# Replacements in a minibinder against an ArsR-type protein

The target was an HTH arsR-type domain-containing protein from unclassified Chloroflexota.

Target sequence: MNEKPETRISSMLTQIQQPARMQILLIIGESETCVCHIEAIIGMRQATISQHLMGLRKAGLVSTRRDGRHIYYRLTKPEIIKLLHHAARVVEISPDALDHFSLKPFPGCTCPQCNPDPDRKSVC

Starting binder sequence: GEEDEEVVEDMEIIFYEYYDDETEELLDRAANGDEEAAERLYRRFRETMAEYRENNPEFTEELIRRAFDEIVEERRRQ

Folding the sequences together gives this model.
């Protein structure tokens, strides 16, 4: 294990440099989220979001949990949210600008975050 | 290999991200020996995987079949 610290940091930053991946991390936050919830907020195709999540999972930044027919994502390193907030400060963005992605259920979403009632027919 | 197991895991995750009532019906029938349901479900699975293959060349036909067989076998045990 002779990896330099700056190389390891650079590798992590490379994995999150795309704006869509930053949005995904902020949406998941300290919760568990399905792909369809993320799709509903961002408006990208599900396959595109799934490919970003696959990259983030291989980078060790998200993990999955399967509950029968549902897949839920969570952050493995919630500190990444603080990193994004500090990066916002560097580019002189208001501290509140990143908070709008989190926390609100929305009508019509059936994922567990938005609909805590069990629903075996929910795909998300 | 270890990399093949990771690829199969990715494919299984994708399978359940597209899981709906029709998929569940076909999977239950396939697990109970309905060969026509299994073939129909496999075709749908392969079409889904095709969307990913441009950016994931490791999604080979061999691993698509392996992931599918493991998904059906898991349901068969339930």
């Amino acid at each position: 294990m002779n990896e330099k610290p700056e190389t390891r940091i650079s590798s992590m930053l490379t994995q999150i440099q795309q704006p869509a991946r930053m949005q995904i991390l902020l949406i998941i936050g300290e919760s568990e989220t399905c792909v369809c919830h993320i799709e509903a907020i961002i408006g990208m195709r599900q396959a595109t979001i799934s490919q970003h999540l696959m990259g983030l999972r291989k980078a060790g930044l998200v993990s999955t949990r399967r509950d029968g027919r549902h897949i839920y994502y969570r952050l493995t390193k919630p500190e990444i949210i603080k990193l994004l907030h500090h990066a916002a400060r560097v580019v002189e963005i208001s501290p509140d600008a990143l908070d709008h992605f989190s926390l609100k259920p929305f009508p019509g979403c059936t994922c567990p975050q938005c609909n805590p009632d069990p629903d075996r027919k929910s795909v998300c | 290999g270890e990399e093949d197991e990771e690829v199969v895991e990715d494919m299984e995750i994708i399978f359940y991200e597209y899981y709906d009532d029709e998929t569940e019906e076909l999977l239950d029938r396939a697990a109970n020996g309905d060969e026509e349901a299994a073939e129909r479900l496999y075709r749908r699975f392969r079409e889904t995987m095709a969307e990913y293959r441009e950016n994931n060349p490791e999604f080979t036909e061999e691993l698509i079949r392996r992931a599918f067989d493991e998904i059906v076998e898991e349901r068969r045990r339930q």

All structures and effects on binding were computed, so they are plausible estimates rather than measurements.

## Step 1: Tyr18Asp

Tyr18, in the binder's first helix, lay against target Gln46 and was replaced by aspartate. The change was predicted to be tolerated, and the starting design remained the incumbent, the best so far. Asp18 scarcely reached Gln46, suggesting that the ring's contact was dispensable here.

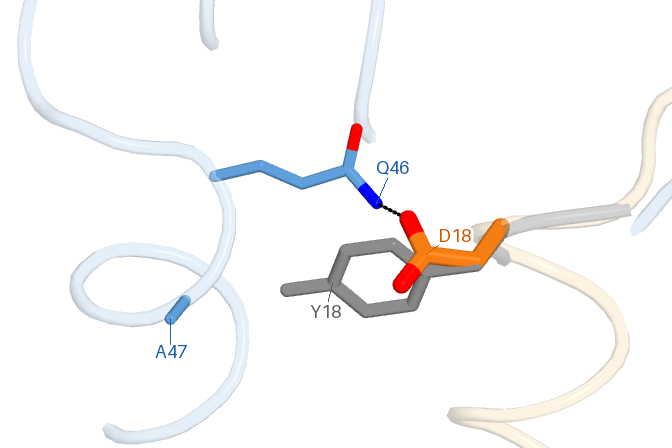
Tyr18Asp beside target Gln46 and Ala47, with the old side chain gray, the new one orange and target residues blue. Throughout, dashed lines are the polar contacts of just the one model drawn; some don't hold up in repeat predictions, and the text doesn't count them.

## Step 2: Asn56Gln

Asn56, a binder loop residue grazing target Gln51 and Met54, was lengthened to glutamine. The calculation was indifferent. Gln56 rested on Met54, but binder Asn55 lost its hydrogen bond to Gln51, perhaps an even trade.

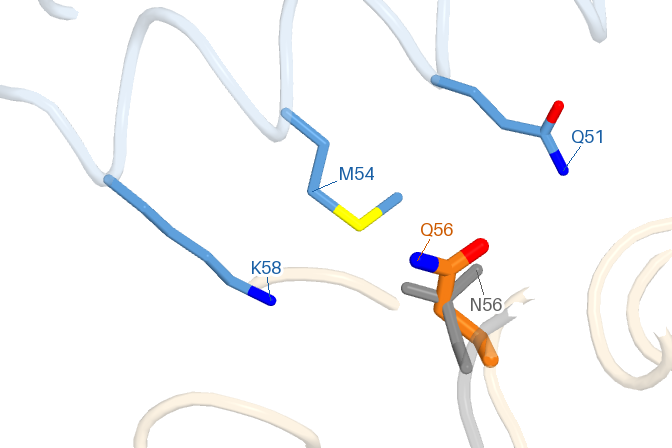
Asn56Gln with target Gln51, Met54 and Lys58.

## Step 3: Tyr52Phe and Phe59Leu

Tyr52, in helix 3, contacted target Ala47, Ser50, Gln51 and Met54, hydrogen-bonding to Ser50, while loop residue Phe59 touched Met54. Replacing them with phenylalanine and leucine, respectively, gave a poorer predicted binder. Phe52 retained only Gln51, and Leu59 had no steady contact. Reduced packing probably mattered, though neither replacement was tested alone.

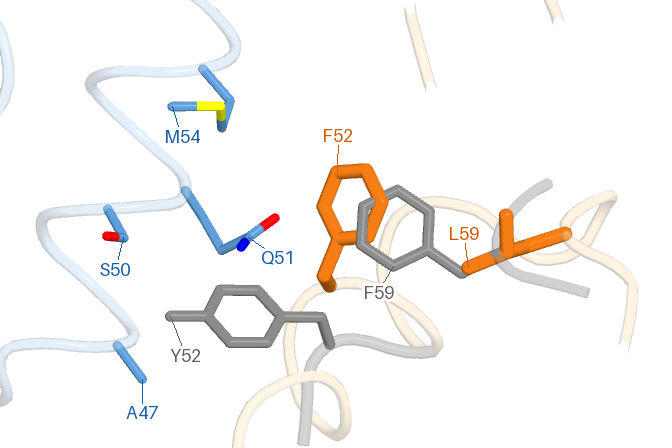
Tyr52Phe and Phe59Leu with target Ala47, Ser50, Gln51 and Met54.

## Step 4: Ile13Val

Ile13, in helix 1, sat against target Arg57 and Ile71 and was shortened to valine. The calculation disfavored this. Val13 only brushed target Ile71 and Tyr73, so isoleucine's extra carbon apparently supplied the reach needed for hydrophobic packing.

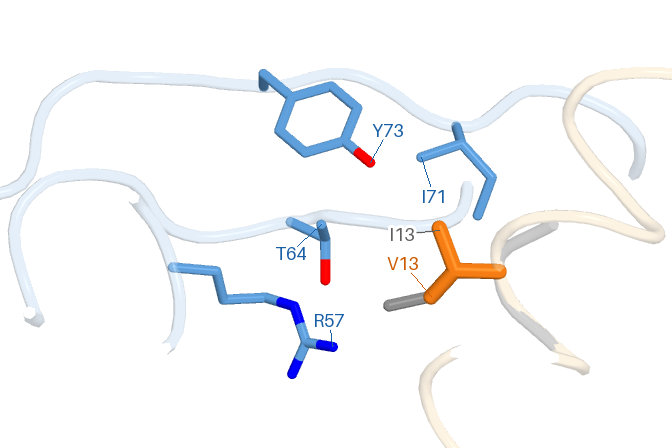
Ile13Val among target Arg57, Thr64, Ile71 and Tyr73.

## Step 5: Glu6Asp and Asp21Asn

Glu6, which skimmed target Arg57 from helix 1, became aspartate, and Asp21, without a steady partner in helix 2, became asparagine. Predicted binding hardly changed. Asp6 stayed peripheral, and Asn21 gained a hydrogen bond to target Arg69, perhaps worth little in competition with water.

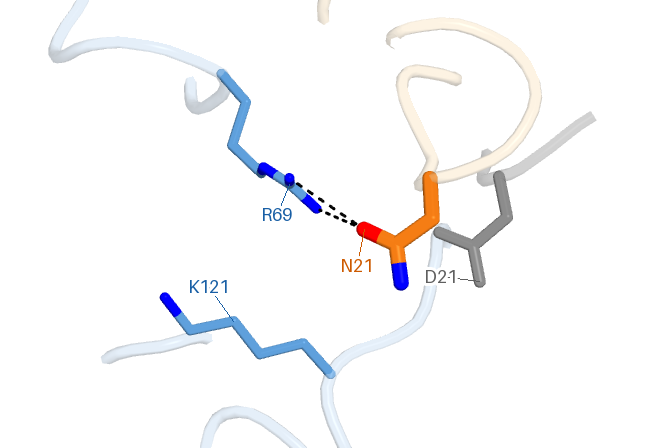
Asp21Asn with target Arg69 and Lys121.

## Step 6: Glu74Gln

Glu74, in helix 4, formed a salt bridge with target Arg66 and was changed to neutral glutamine. The replacement was tolerated in the calculation. Gln74 made only marginal contact with Arg66, implying that this charge pair contributed little.

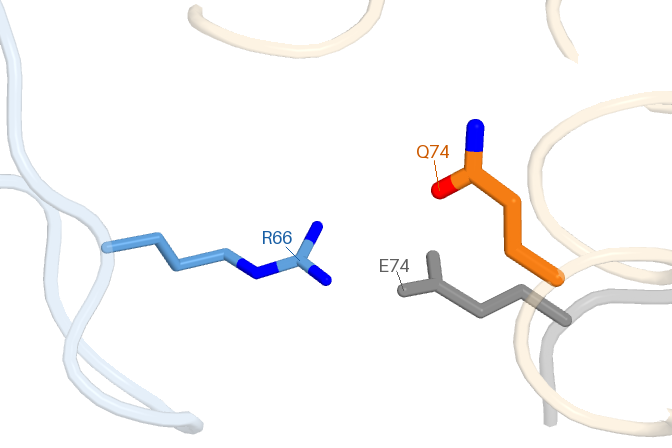
Glu74Gln beside target Arg66.

## Step 7: Tyr19Ala

Loop residue Tyr19, which leaned on target Arg69, was trimmed to alanine. The result was a comparable predicted binder. Ala19 still touched Arg69, and a new hydrogen bond from the backbone of binder Asp20 may have offset the loss of binder Glu24's salt bridge to that arginine.

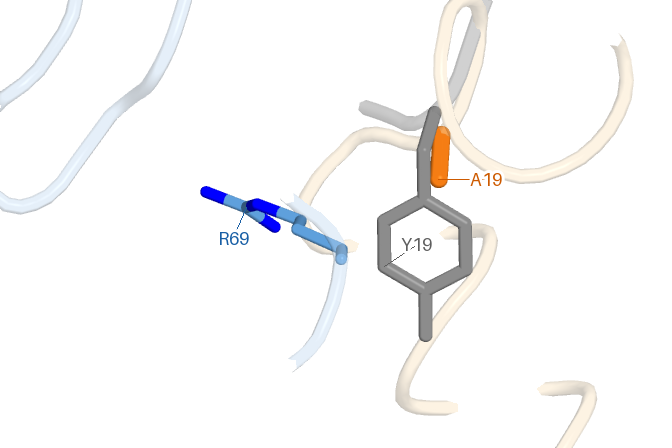
Tyr19Ala beside target Arg69.

## Step 8: Glu9Pro

Proline replaced Glu9, a helix 1 residue salt-bridged to target Arg57. The calculation showed no clear preference. Pro9 had no steady target contact, so the bridge seemed expendable. Proline often disturbs helices, and the contacts did not explain its acceptance here.

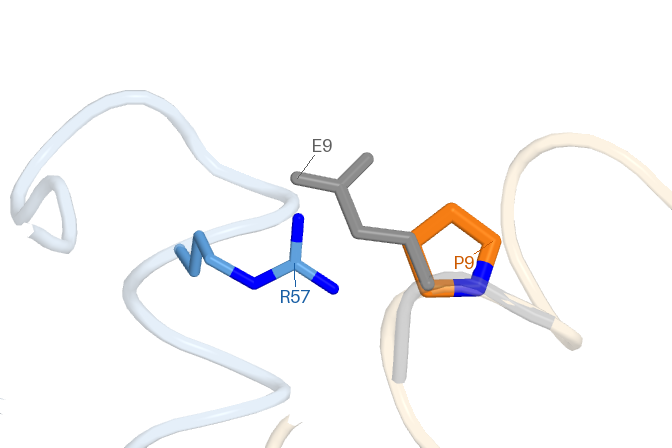
Glu9Pro near target Arg57.

## Step 9: Tyr16Glu

Tyr16, in helix 1, lay against target Arg66, Arg69 and Ile71 and hydrogen-bonded to Arg66. Glutamate in its place was predicted to be severely damaging. Glu16 kept Ile71 and formed a salt bridge with Arg66, but lost Arg69, while binder Glu74 lost its own bridge to Arg66. A complementary charge apparently could not substitute for a broad aromatic surface.

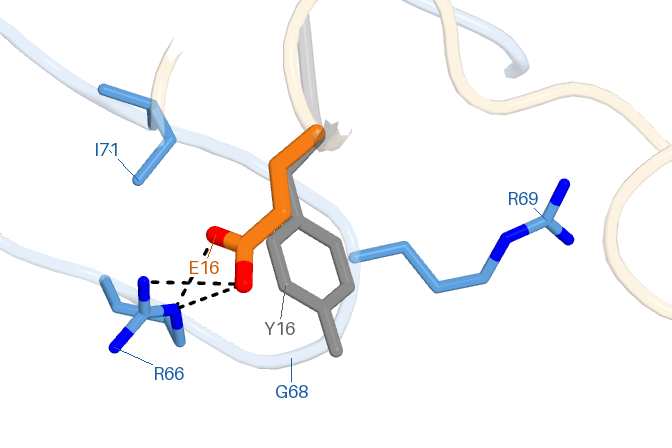
Tyr16Glu with target Arg66, Gly68, Arg69 and Ile71.

## Step 10: Tyr18Gln

Tyr18, still resting on target Gln46, was next replaced by glutamine. Predicted binding stayed about level. Like aspartate, glutamine largely gave up that contact, again suggesting that the starting design did not depend on this ring.

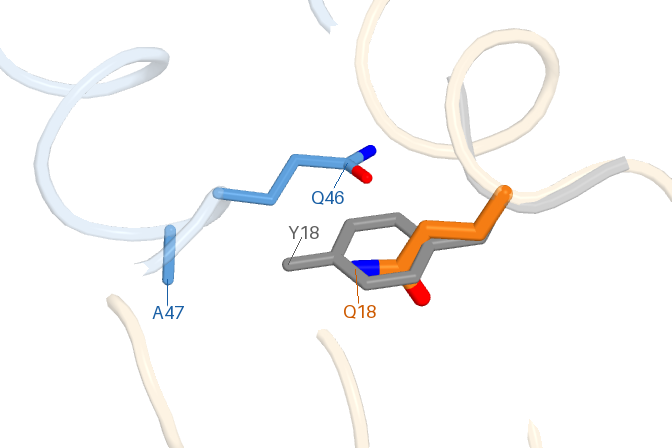
Tyr18Gln beside target Gln46 and Ala47.

## Step 11: Val7Thr and Thr23Ile

Val7 in helix 1 and Thr23 in helix 2, both without steady target contacts, became threonine and isoleucine. The pair was computed to be neutral, leaving the starting design as the incumbent. Neither new residue engaged the target, the likely reason that little changed.

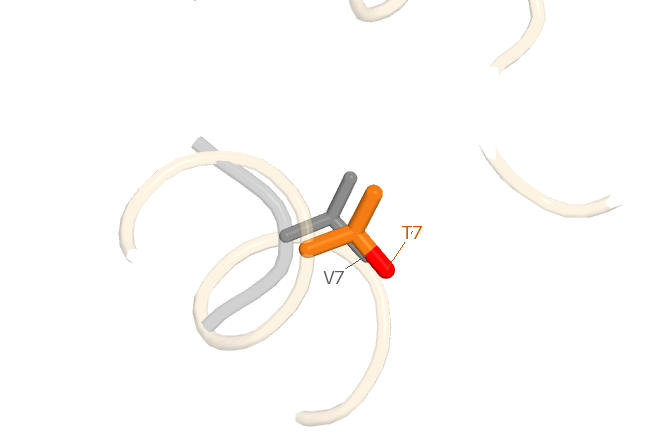
Val7Thr, with no target residue close enough to draw.

## Step 12: Val7Thr and Glu51Leu

Val7Thr, outside the interface, was now paired with leucine in place of Glu51, a helix 3 residue that touched target Ala47 and formed a salt bridge with target Arg45. This was a better predicted binder and became the incumbent, carrying both replacements forward.

Leu51 kept the Ala47 contact without the bridge, and Thr7 had no steady partner. A nonpolar side chain may suit alanine's methyl group better than a charged one. The neutral result of step 11 pointed toward Glu51Leu as the cause, but it was never tested alone.

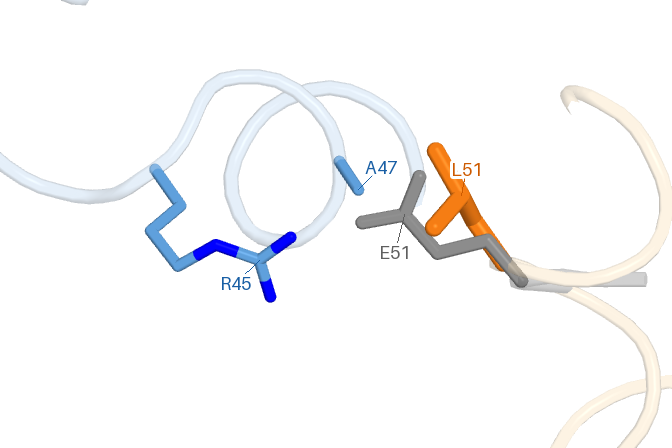
Glu51Leu with target Arg45 and Ala47.

## Step 13: Tyr16Trp and Tyr18Gln

In the new incumbent, Tyr16 contacted target Arg66, Arg69 and Ile71, while Tyr18 touched target Gln46 and hydrogen-bonded to the backbone of target Ala47. Changing them to tryptophan and glutamine, respectively, was disfavored by the calculation. Trp16 kept the same partners, but Gln18 lost the hydrogen bond, and binder Leu51 no longer met Ala47. Loosening around Ala47 may explain the decline.

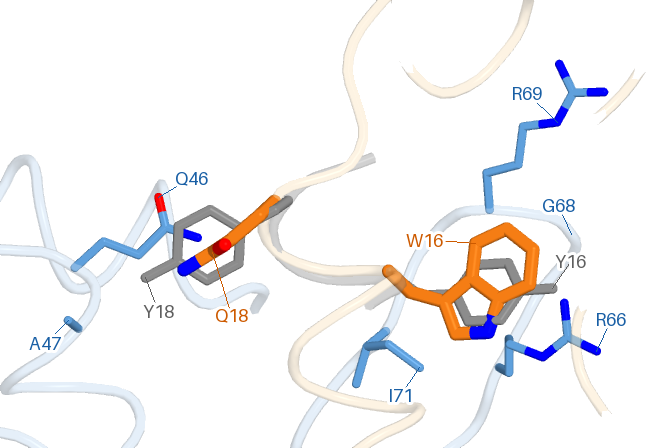
Tyr16Trp and Tyr18Gln with target Gln46, Ala47, Arg66, Arg69 and Ile71.

## Step 14: Tyr19Asp and Glu24Tyr

Tyr19 rested on target Arg69, and Glu24 in helix 2 formed a salt bridge with it. They became aspartate and tyrosine, respectively, an exchange predicted to be tolerated. Both new residues lay against Arg69, whose flexible side chain can presumably accommodate varied neighbors.

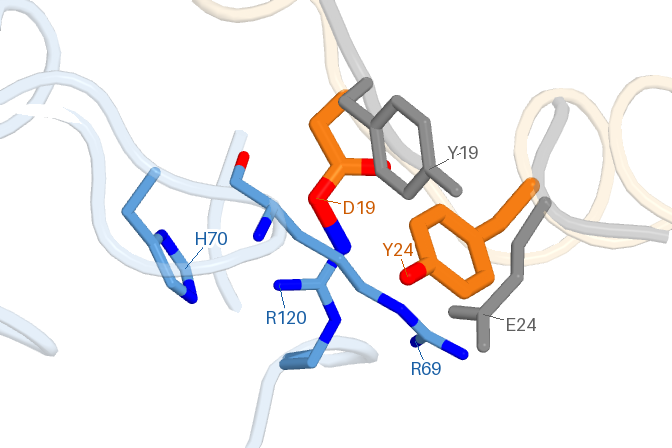
Tyr19Asp and Glu24Tyr with target Arg69, His70 and Arg120.

## Step 15: Tyr16Trp

Tryptophan alone now replaced Tyr16, against target Arg66, Arg69 and Ile71. The calculation rated it level with the incumbent, which was retained. Trp16 preserved these contacts, suggesting that either large ring served. The decline in step 13 therefore probably arose from Tyr18Gln in this background, or from the combination.

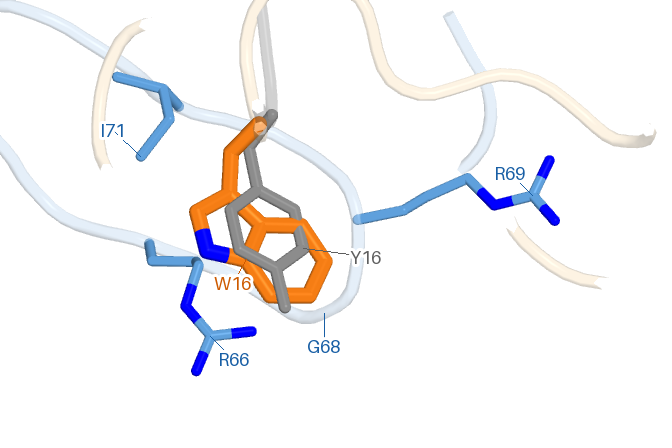
Tyr16Trp with target Arg66, Gly68, Arg69 and Ile71.

## Step 16: Glu6Gln and Tyr52Arg

Glu6, just within reach of target Arg57 and Lys58, became glutamine, and Tyr52, covering target Ala47, Ser50 and Met54, became arginine. Together they were predicted to be damaging. Gln6 remained marginal, and Arg52 kept tyrosine's hydrogen bond to Ser50 but not its packing. As in step 3, lost packing was a plausible cause, although the second replacement prevented firm attribution.

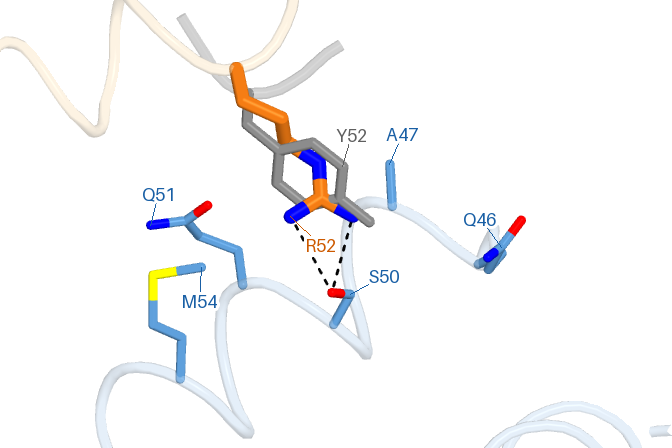
Tyr52Arg with target Gln46, Ala47, Ser50, Gln51 and Met54.

## Step 17: Ile14Leu

Ile14, in helix 1, lightly touched target Ser50 and Met54 and was changed to its isomer, leucine. The calculation favored the replacement, and it entered the incumbent. Leu14 settled against Met54, while binder Glu17 gained contact with target Ile71. Branching farther from the backbone may have fitted the methionine better, and leucine generally suits helices.

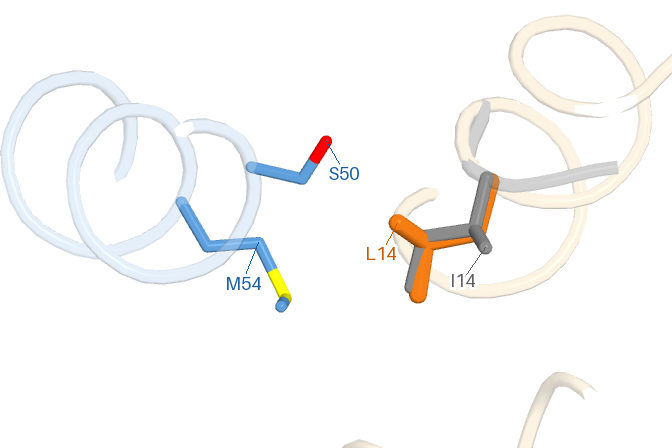
Ile14Leu beside target Ser50 and Met54.

## Step 18: Leu14Ile and Glu17Asp

Leu14, on target Met54, reverted to isoleucine, and Glu17, in the same helix, was shortened to aspartate. Glu17 had touched target Val35 and Ile71, with hydrogen bonds to target Ser50 and Tyr73 and a backbone hydrogen bond to target Gln46. The variant was a far poorer predicted binder.

Ile14 still met Met54, but Asp17 lost Ile71 and the bond to Ser50. The reversion undid the previous gain, and the size of the decline suggested an additional cost from aspartate's shorter reach.

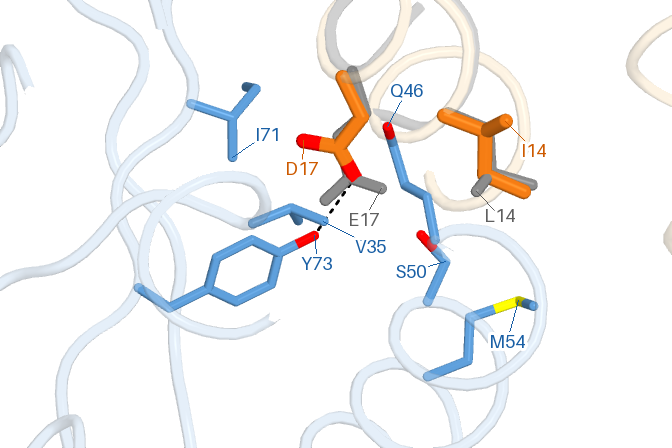
Leu14Ile and Glu17Asp with target Val35, Gln46, Ser50, Met54, Ile71 and Tyr73.

## The final design

The best design was the incumbent from step 17, carrying Val7Thr, Ile14Leu and Glu51Leu. It was a far better predicted binder than the start, with a confidently modelled interface.

Final binder sequence: GEEDEETVEDMEILFYEYYDDETEELLDRAANGDEEAAERLYRRFRETMALYRENNPEFTEELIRRAFDEIVEERRRQ

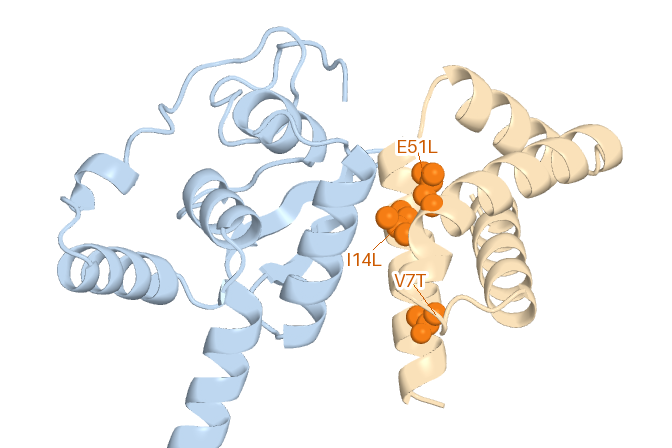
The final complex, with the target pale blue, the binder pale orange and side chains that differ from the start as orange spheres.

## What the target wants from a binder

The predictions favored close packing along binder helix 1. They preferred isoleucine to valine at position 13, against target Arg57 and Ile71, and leucine to isoleucine at 14, against target Met54. Position 16 called for a large aromatic ring across target Arg66, Arg69 and Ile71. Position 17 appeared to need glutamate's length to reach both Ser50 and Tyr73 of the target.

In binder helix 3, paired replacements supported nonpolar leucine at 51 and tyrosine at 52, the latter over target Ala47, Ser50 and Gln51. They also supported keeping binder Phe59 against target Met54.

Although the target site was rich in arginine, the salt bridges from binder positions 9, 24 and 74 each seemed dispensable. Position 19 accepted small residues, whereas Tyr18 looked safer to keep in the later designs. The changes to avoid, by these predictions, were shortening the central side chains and trading the rings at 16 and 52 for charges.